Fitting a nanobody to a mycobacterial oxidoreductase

How does a binder hold a surface that is greasy in one place, charged in the next, and bordered by bare backbone? This site on a Mycobacterium oxidoreductase poses that problem. One helix mixes acidic, basic and nonpolar side chains, a strand runs beside it, and a short helical patch lies nearby. All structures and binding effects here are model predictions, and experiments could show otherwise.

The target sequence: MIQEVVLTDDRREVAGMLAAKYGNLLTANEILQSPTLLIGTVEQIARQLRANRERYGFTHYTIPQPHVAAFAPVITVLGDLN

The starting nanobody: QVQLQESGGGLVQPGGSLRLSCAASGSNSSIYAMGWYRQTPGNQRELVATIYSNGNTDYADSLKGRFTISRENAENTVYLQMNSLKPEDTAIYYCKYAYIDRYGLAIDYWGQGTQVTVSS

Predicted structure:
Amino acid sequence: MIQEVVLTDDRREVAGMLAAKYGNLLTANEILQSPTLLIGTVEQIARQLRANRERYGFTHYTIPQPHVAAFAPVITVLGDLN
Amino acid sequence: QVQLQESGGGLVQPGGSLRLSCAASGSNSSIYAMGWYRQTPGNQRELVATIYSNGNTDYADSLKGRFTISRENAENTVYLQMNSLKPEDTAIYYCKYAYIDRYGLAIDYWGQGTQVTVSS
């Protein structure tokens, strides 16, 4: 269910680039609010995934193949906090 | 490998104008951000303006109406038009080019910076 994973120190800039990629289908603000677009530092993404679990009950995620390597550190952080 | 070439800085009197230019070479991404940041001694770089590959722009709230970012069509060259300059606009201005690689990493390139000085 995860559509994009982007590791960045600048979430707003990346949201703007993704808005451009999606051709006006989503604004940058809508992208930053999306539970399926994981944008930020490893710690920010891990925090987002915990919040999504508590708010929406999401407990399992499918990560697209190109993003698996970028997502690996997030898995480590999530494991360390258990 | 992206290289950024900045120009247009210098010394100007309060109320004056400058136009900064930044050309990116070696880029091949269709999804990118280009923009300008500025930095004074002892402070972090702050956003001035960004333009995205679809033409959308973002500005620092305090600079709206005085500064305009624009781009050459089909080229990776951006401009910052700075009007009604004030002494507090004195800073080193940096061009930034950013894109997202195929693995989901945001990659940044920075210019060397150009000095803008607004003084009587």

Residues are numbered sequentially along each chain, without an antibody numbering scheme. At the start, the binder's CDR1 and CDR2 loops lie against the target helix, with I31, A33 and Y52 around target M17. In CDR3, K96 forms salt bridges with target D10 and E13, I100 lies between helix and strand, and the backbones of G104 and A106 hydrogen-bond to target L7. Each round makes replacements in the incumbent, the best design so far, and is judged against it.

Round 1. What happens with S53G and N54S in CDR2, plus Y99L and G104N in CDR3?

Result: Predicted affinity is far lower, and the incumbent stays. The variant has no reliable modelled placement. Previously, binder S53 and N54 lay by target A20, Y99 grazed target M17, and G104 paired with the strand. Both loops change at once, so no single cause can be named.

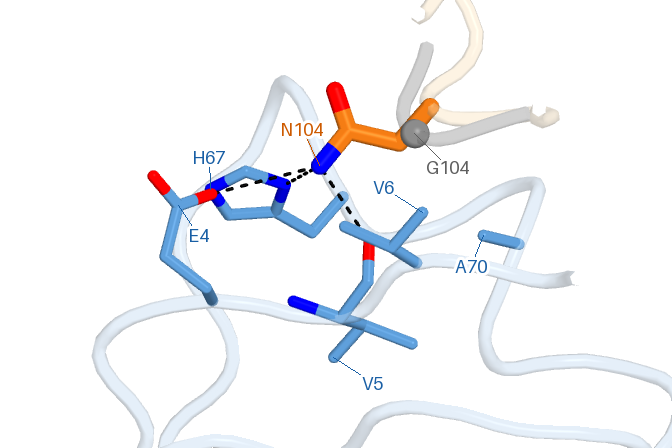
G104N beside target V5, V6 and H67, with the old side chain gray, the new one orange and target residues blue. In every panel, a dashed line is a polar contact in that particular model; the text counts only contacts that most of the models share.

Round 2. How do A33Y in CDR1 and Y52D and N54Q in CDR2 fare?

Result: The set is predicted to diminish binding greatly and is dropped. No dependable complex emerges. Binder A33 and Y52 both rested against target E13 and M17. Tyrosine may crowd the space alanine filled, while aspartate would trade a broad ring for a negative charge near the target's glutamate.

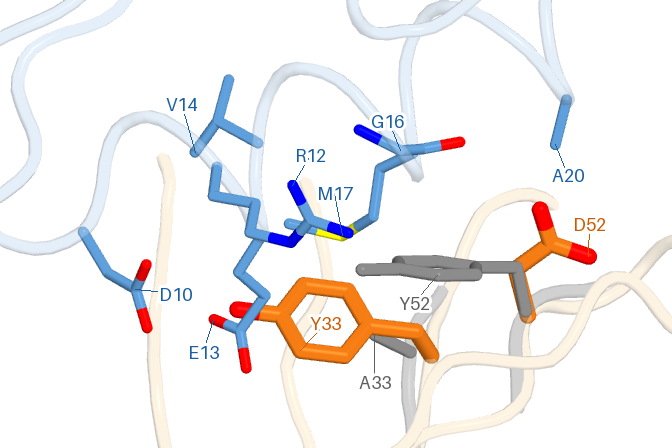
Y52D and A33Y laid onto the earlier pose, near target E13, G16 and M17.

Round 3. What follows from K96I, Y99L and I100V, all in CDR3?

Result: They are computed to be highly unfavorable and are discarded. The binder's position becomes uncertain. Isoleucine cannot form the salt bridges of binder K96, and valine offers less surface than I100 did to target V6, M17 and L18. Either loss could contribute.

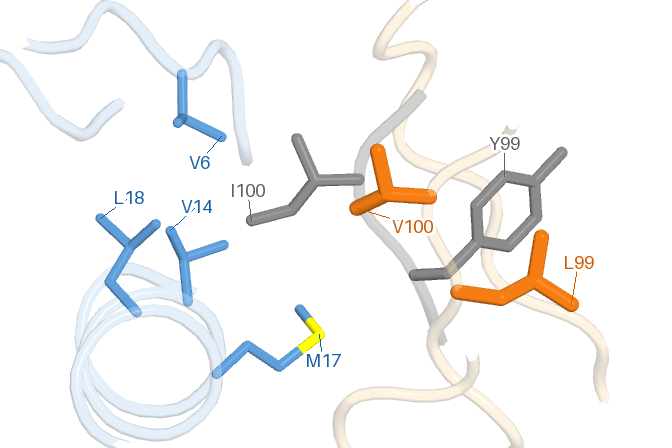
I100V and Y99L laid onto the earlier pose, near target V6, M17 and L18.

Round 4. What do I31V, Y52E and G104S, one in each loop, do together?

Result: Predicted affinity is lower, so the incumbent stands. Binder S104 keeps the backbone bond to target L7 and adds hydrogen bonds to target H67 and the V5 backbone. However, binder V31 loses target M17, and both E52 and A33 lose contact with target E13. The new bonds apparently cannot make up for poorer coverage of the helix.

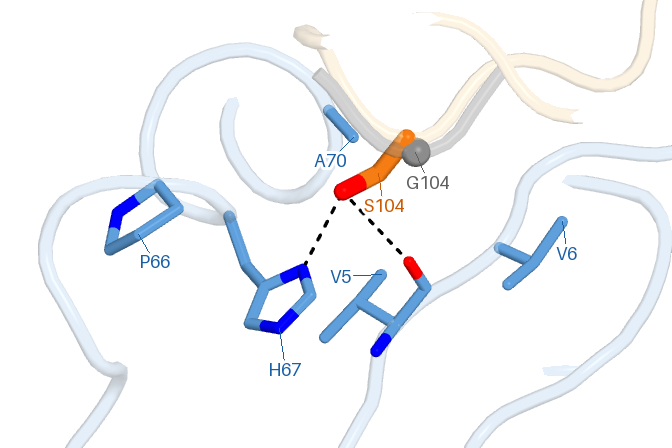
G104S among target V5, V6 and H67.

Round 5. What about Y52H alone?

Result: This replacement is predicted to be harmful and is not kept. The binder's histidine still meets target G16 and M17 and adds A20, but it loses target E13, as does binder A33. This single change suggests that tyrosine's larger ring fits this stretch of helix better.

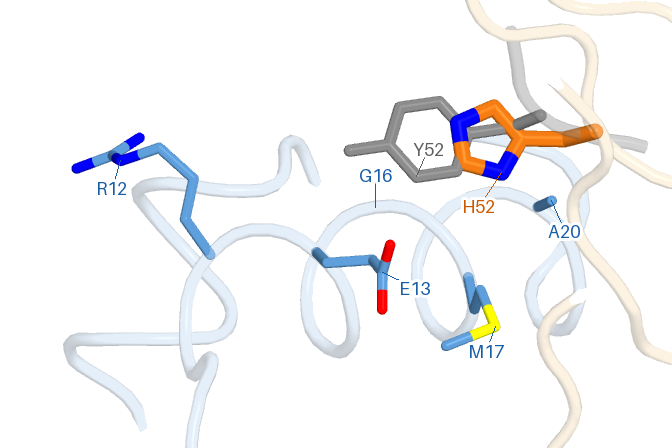
Y52H facing target E13, G16, M17 and A20.

Round 6. How does Y52H behave alongside S53L and G104P?

Result: The trio is predicted to destabilize the complex severely and is set aside. The model finds no trustworthy arrangement. Beyond the histidine's known cost, leucine adds bulk near target A20. Proline also restricts the backbone and lacks an amide hydrogen, which could disrupt the pairing of binder 104 with target L7.

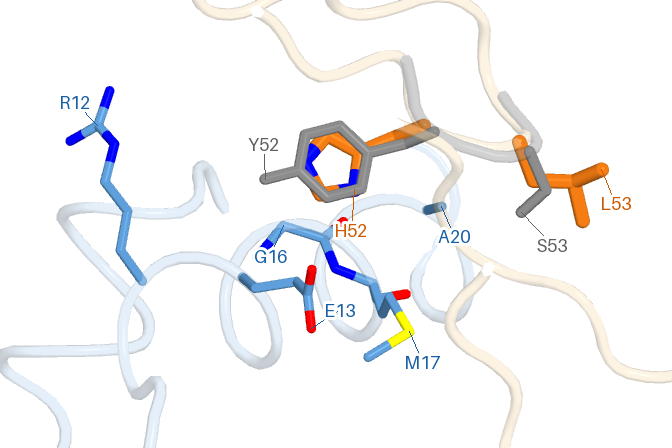
Y52H and S53L laid onto the earlier pose, near target G16, M17 and A20.

Round 7. Where do N54L, Y99D, R102W and Y103K lead?

Result: They are predicted to diminish binding, leaving the incumbent in place. Binder L54 extends from target A20 to G23 and N24, while the three changed CDR3 positions still only skim the target. The unchanged binder I100 loses target L18, so a gain at the rim may come with looser packing at the center.

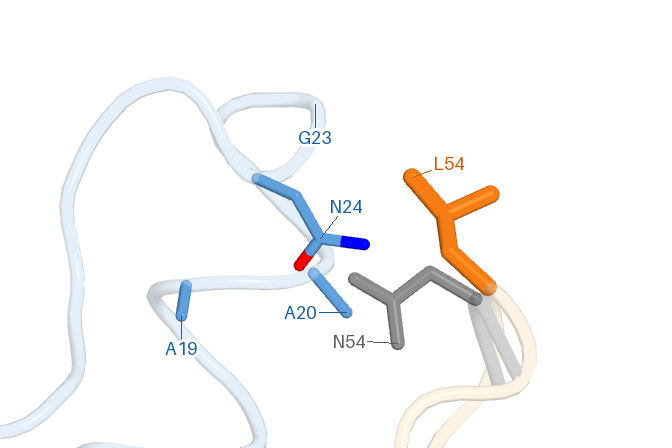
N54L near target A20, G23 and N24.

Round 8. What does R102Y do by itself in CDR3?

Result: It is predicted to be harmless, with no clear gain, and is not adopted. The binder's arginine only brushed target P66, whereas tyrosine settles against it. Aromatic rings often suit proline, but here the closer contact makes little difference.

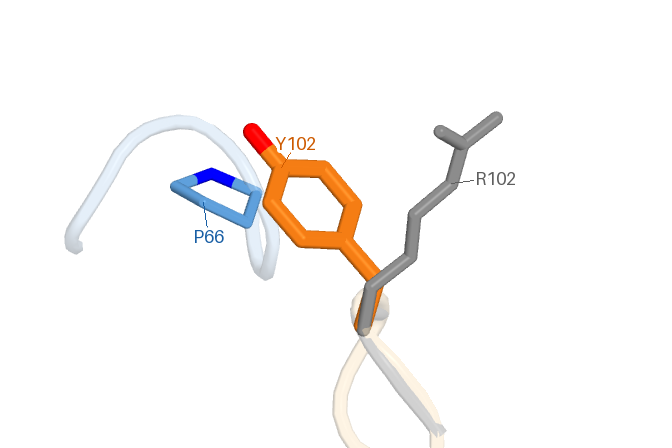
R102Y next to target P66.

Round 9. And D58T, in CDR2?

Result: Predicted affinity is about the same, and the incumbent remains. Binder D58 made only glancing contact with target R12, and threonine makes none that lasts. Despite their opposite charges, the original pair seems to contribute little.

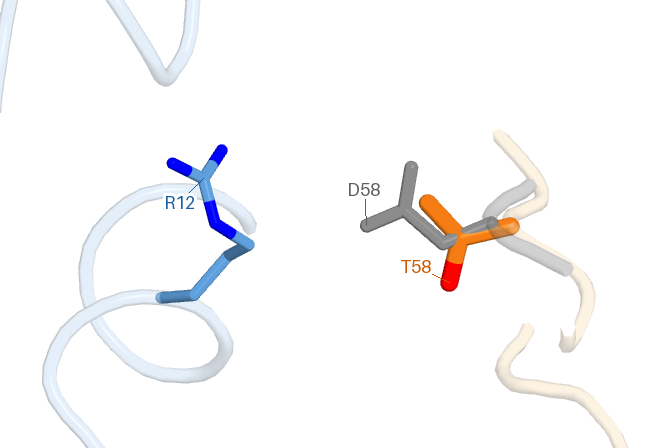
D58T near target R12.

Round 10. What comes of I31V in CDR1 with L105Y and A106V in CDR3?

Result: The combination is predicted to boost binding and becomes the incumbent. Binder Y105 retains leucine's contact with target L7 and also reaches A70, bridging the strand and the helical patch. Binder V31 keeps target M17 and K21. Binder V106 gives up alanine's backbone bond to target L7 and its packing with T8 for scattered light contacts, and binder A33 loses target E13. The tyrosine's reach is a plausible source of the gain, though it is not isolated.

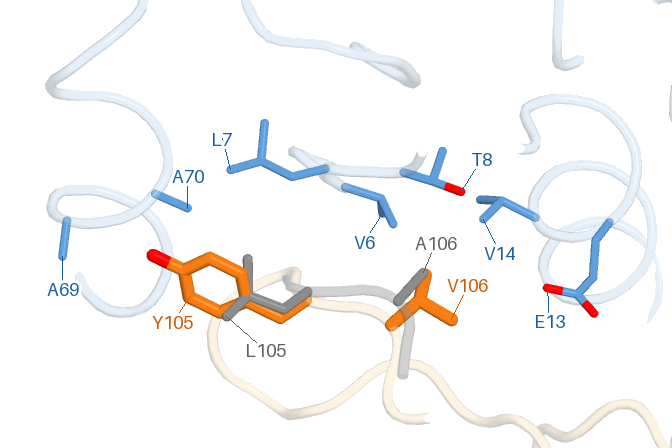
A106V and L105Y beside target L7, T8 and A70.

Round 11. How do V31I, R102Y, Y105S and D108R compare?

Result: They are computed to be unfavorable, and none is carried forward. Binder R108 replaces an acid close to target E13, forming salt bridges with target D9 and E13 and a hydrogen bond to T8. Binder I31 keeps the same partners, and Y102 meets target P66. But binder S105 loses target L7 and A70, and G104 loses its backbone bond to L7. Better charge pairing seems not to offset letting go of the strand.

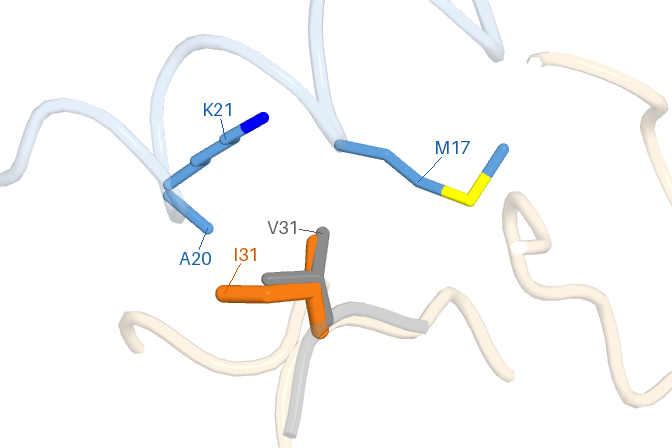
V31I by target M17, A20 and K21.

Round 12. What does R102Y alone do in the present incumbent?

Result: Predicted affinity is higher, and this variant takes over. Binder 102 goes from brushing target P66 and H67 to resting against P66. Much the same contact brought no gain in round 8, so the contacts do not explain the difference. Perhaps the round 10 replacements position the loop to benefit.

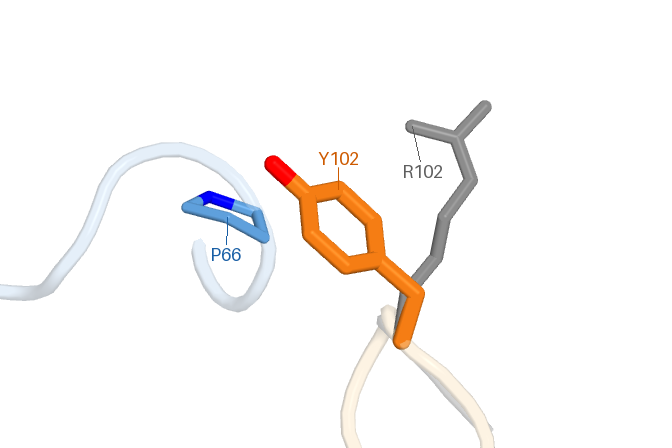
R102Y against target P66.

Round 13. What is the effect of N28I, N54S, Y99N and D108S, spread over all three loops?

Result: Together they are predicted to stabilize the complex, giving a new incumbent. Binder S108 makes no lasting contact but removes the negative charge near target E13, which may relieve repulsion. Binder S54 keeps target A20 while losing a hydrogen bond to N24, and binder Y102 gains a backbone hydrogen bond to target H67. Binder 28 still has no steady contact and 99 still grazes target M17. The credit cannot be divided.

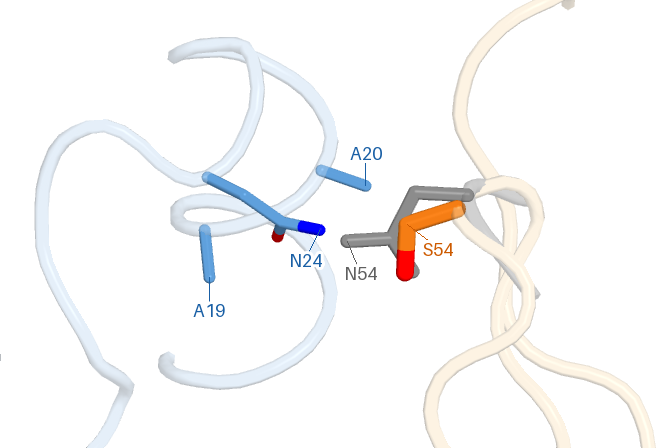
N54S near target A20 and N24.

Round 14. What happens with S54K, Y103H and G104N?

Result: Predicted affinity falls, and the incumbent holds. Binder N104 hydrogen-bonds to target E4, H67 and the V5 backbone, and K54 adds a backbone bond to target N24. Yet binder 104 no longer pairs with target L7, I100 loses target V6, and both Y102 and H103 loosen from target P66. The added polar contacts appear to come at the expense of the CDR3 fit.

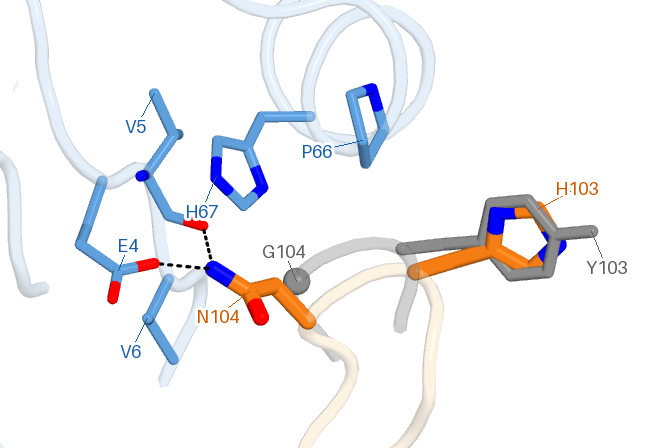
G104N and Y103H near target E4, V5, P66 and H67.

Round 15. How does the design respond to Y52L, S54M and K96L?

Result: These are predicted to be very harmful and are dropped. No binding geometry is modelled with confidence. The binder gives up both the ring lying over target E13, G16 and M17 and the lysine paired with E13. Nonpolar replacements may leave that acid without a suitable partner.

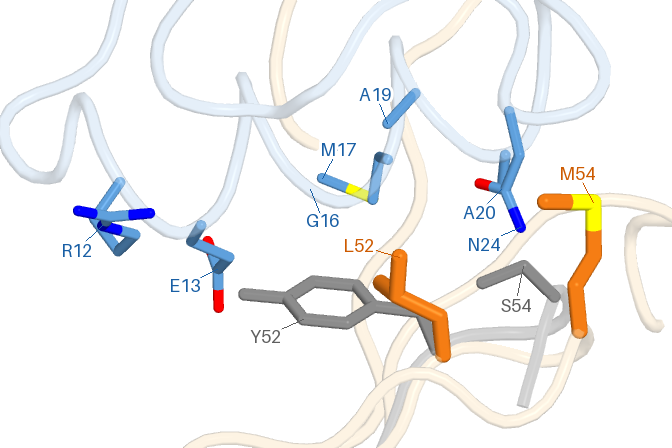
Y52L and S54M laid onto the earlier pose, near target E13, M17 and A20.

Round 16. What about K96R, Y103Q and V106I in CDR3?

Result: Predicted affinity is much lower, and the incumbent is unchanged. Binder R96 preserves the salt bridge to target E13, and I106 sits against target V6 and V14. Binder Q103 trades target P66 for a backbone bond to H67, which Y102 loses. In CDR2, binder S54 leaves target A20 and N56 loses its bond to target N24, though other contacts form. These shifts do not readily explain so large a drop.

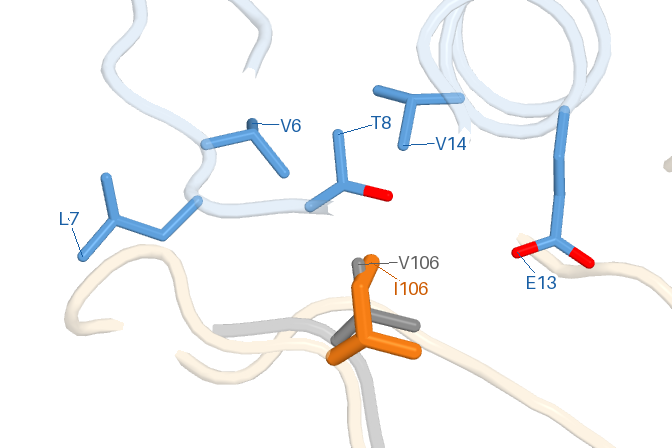
V106I among target V6, T8 and V14.

Round 17. What does S53W do alone in CDR2?

Result: It is predicted to destabilize the complex and is not retained. Where the binder's serine grazed target A20, tryptophan covers M17, A20 and K21. Meanwhile binder V31 loses target M17 and K21, and Y52 loses target E13. The large ring seems to displace neighbors that already served this surface.

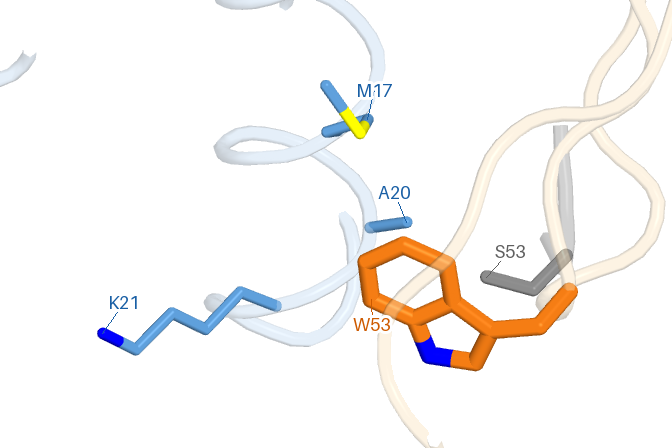
S53W against target M17, A20 and K21.

Round 18. What follows from S54G, K96D, I100L and Y103A?

Result: The set is computed to be strongly unfavorable and is discarded. No credible placement is found. Binder D96 would face target E13 with a like charge, L100 changes the shape fitted against target V6, M17 and L18, and A103 removes a ring from target P66. Any of these could matter.

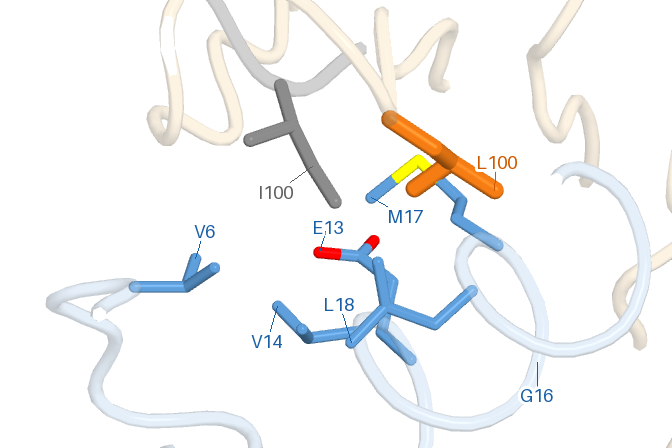
I100L laid onto the earlier pose, near target V6, M17 and L18.

The best design overall is the incumbent from round 13. It carries N28I, I31V, N54S, Y99N, R102Y, L105Y, A106V and D108S, with a confidently modelled interface and far higher predicted affinity than the start.

Its sequence: QVQLQESGGGLVQPGGSLRLSCAASGSISSVYAMGWYRQTPGNQRELVATIYSSGNTDYADSLKGRFTISRENAENTVYLQMNSLKPEDTAIYYCKYANIDYYGYVISYWGQGTQVTVSS

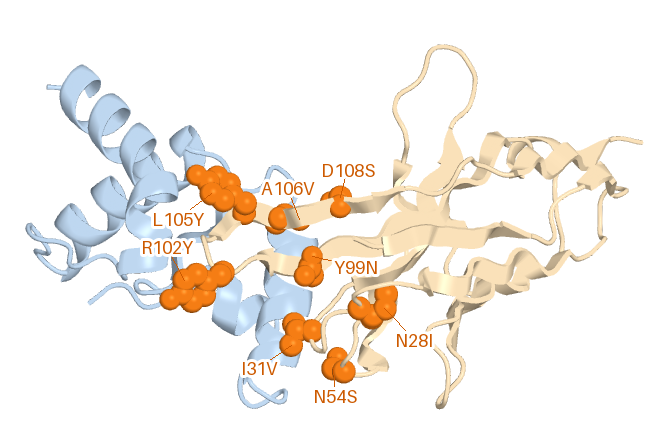
The final complex, with the target pale blue, the binder pale orange and the side chains that differ from the start as orange spheres.

So what does this target want? Along its helix, the predictions favor close coverage of M17 and its neighbors: a branched nonpolar side chain at binder 31, small residues at 33 and 53, tyrosine at 52 and isoleucine at 100. They favor lysine at binder 96 opposite target E13, and possibly a neutral residue at 108. Every variant that replaces K96 fares far worse, even with arginine, though each also carries other changes.

Toward the strand and helical patch, the predictions favor glycine at binder 104, pairing with the backbone of target L7, and tyrosine at 105, spanning target L7 and A70. Tyrosines at binder 102 and 103 suit target P66, although the benefit at 102 depends on the rest of the design.

The predictions argue against bulk at binder 53, replacing the tyrosine at 52, and acids facing target E13. They also discourage adding hydrogen bonds or salt bridges at the cost of the existing helix packing and strand pairing.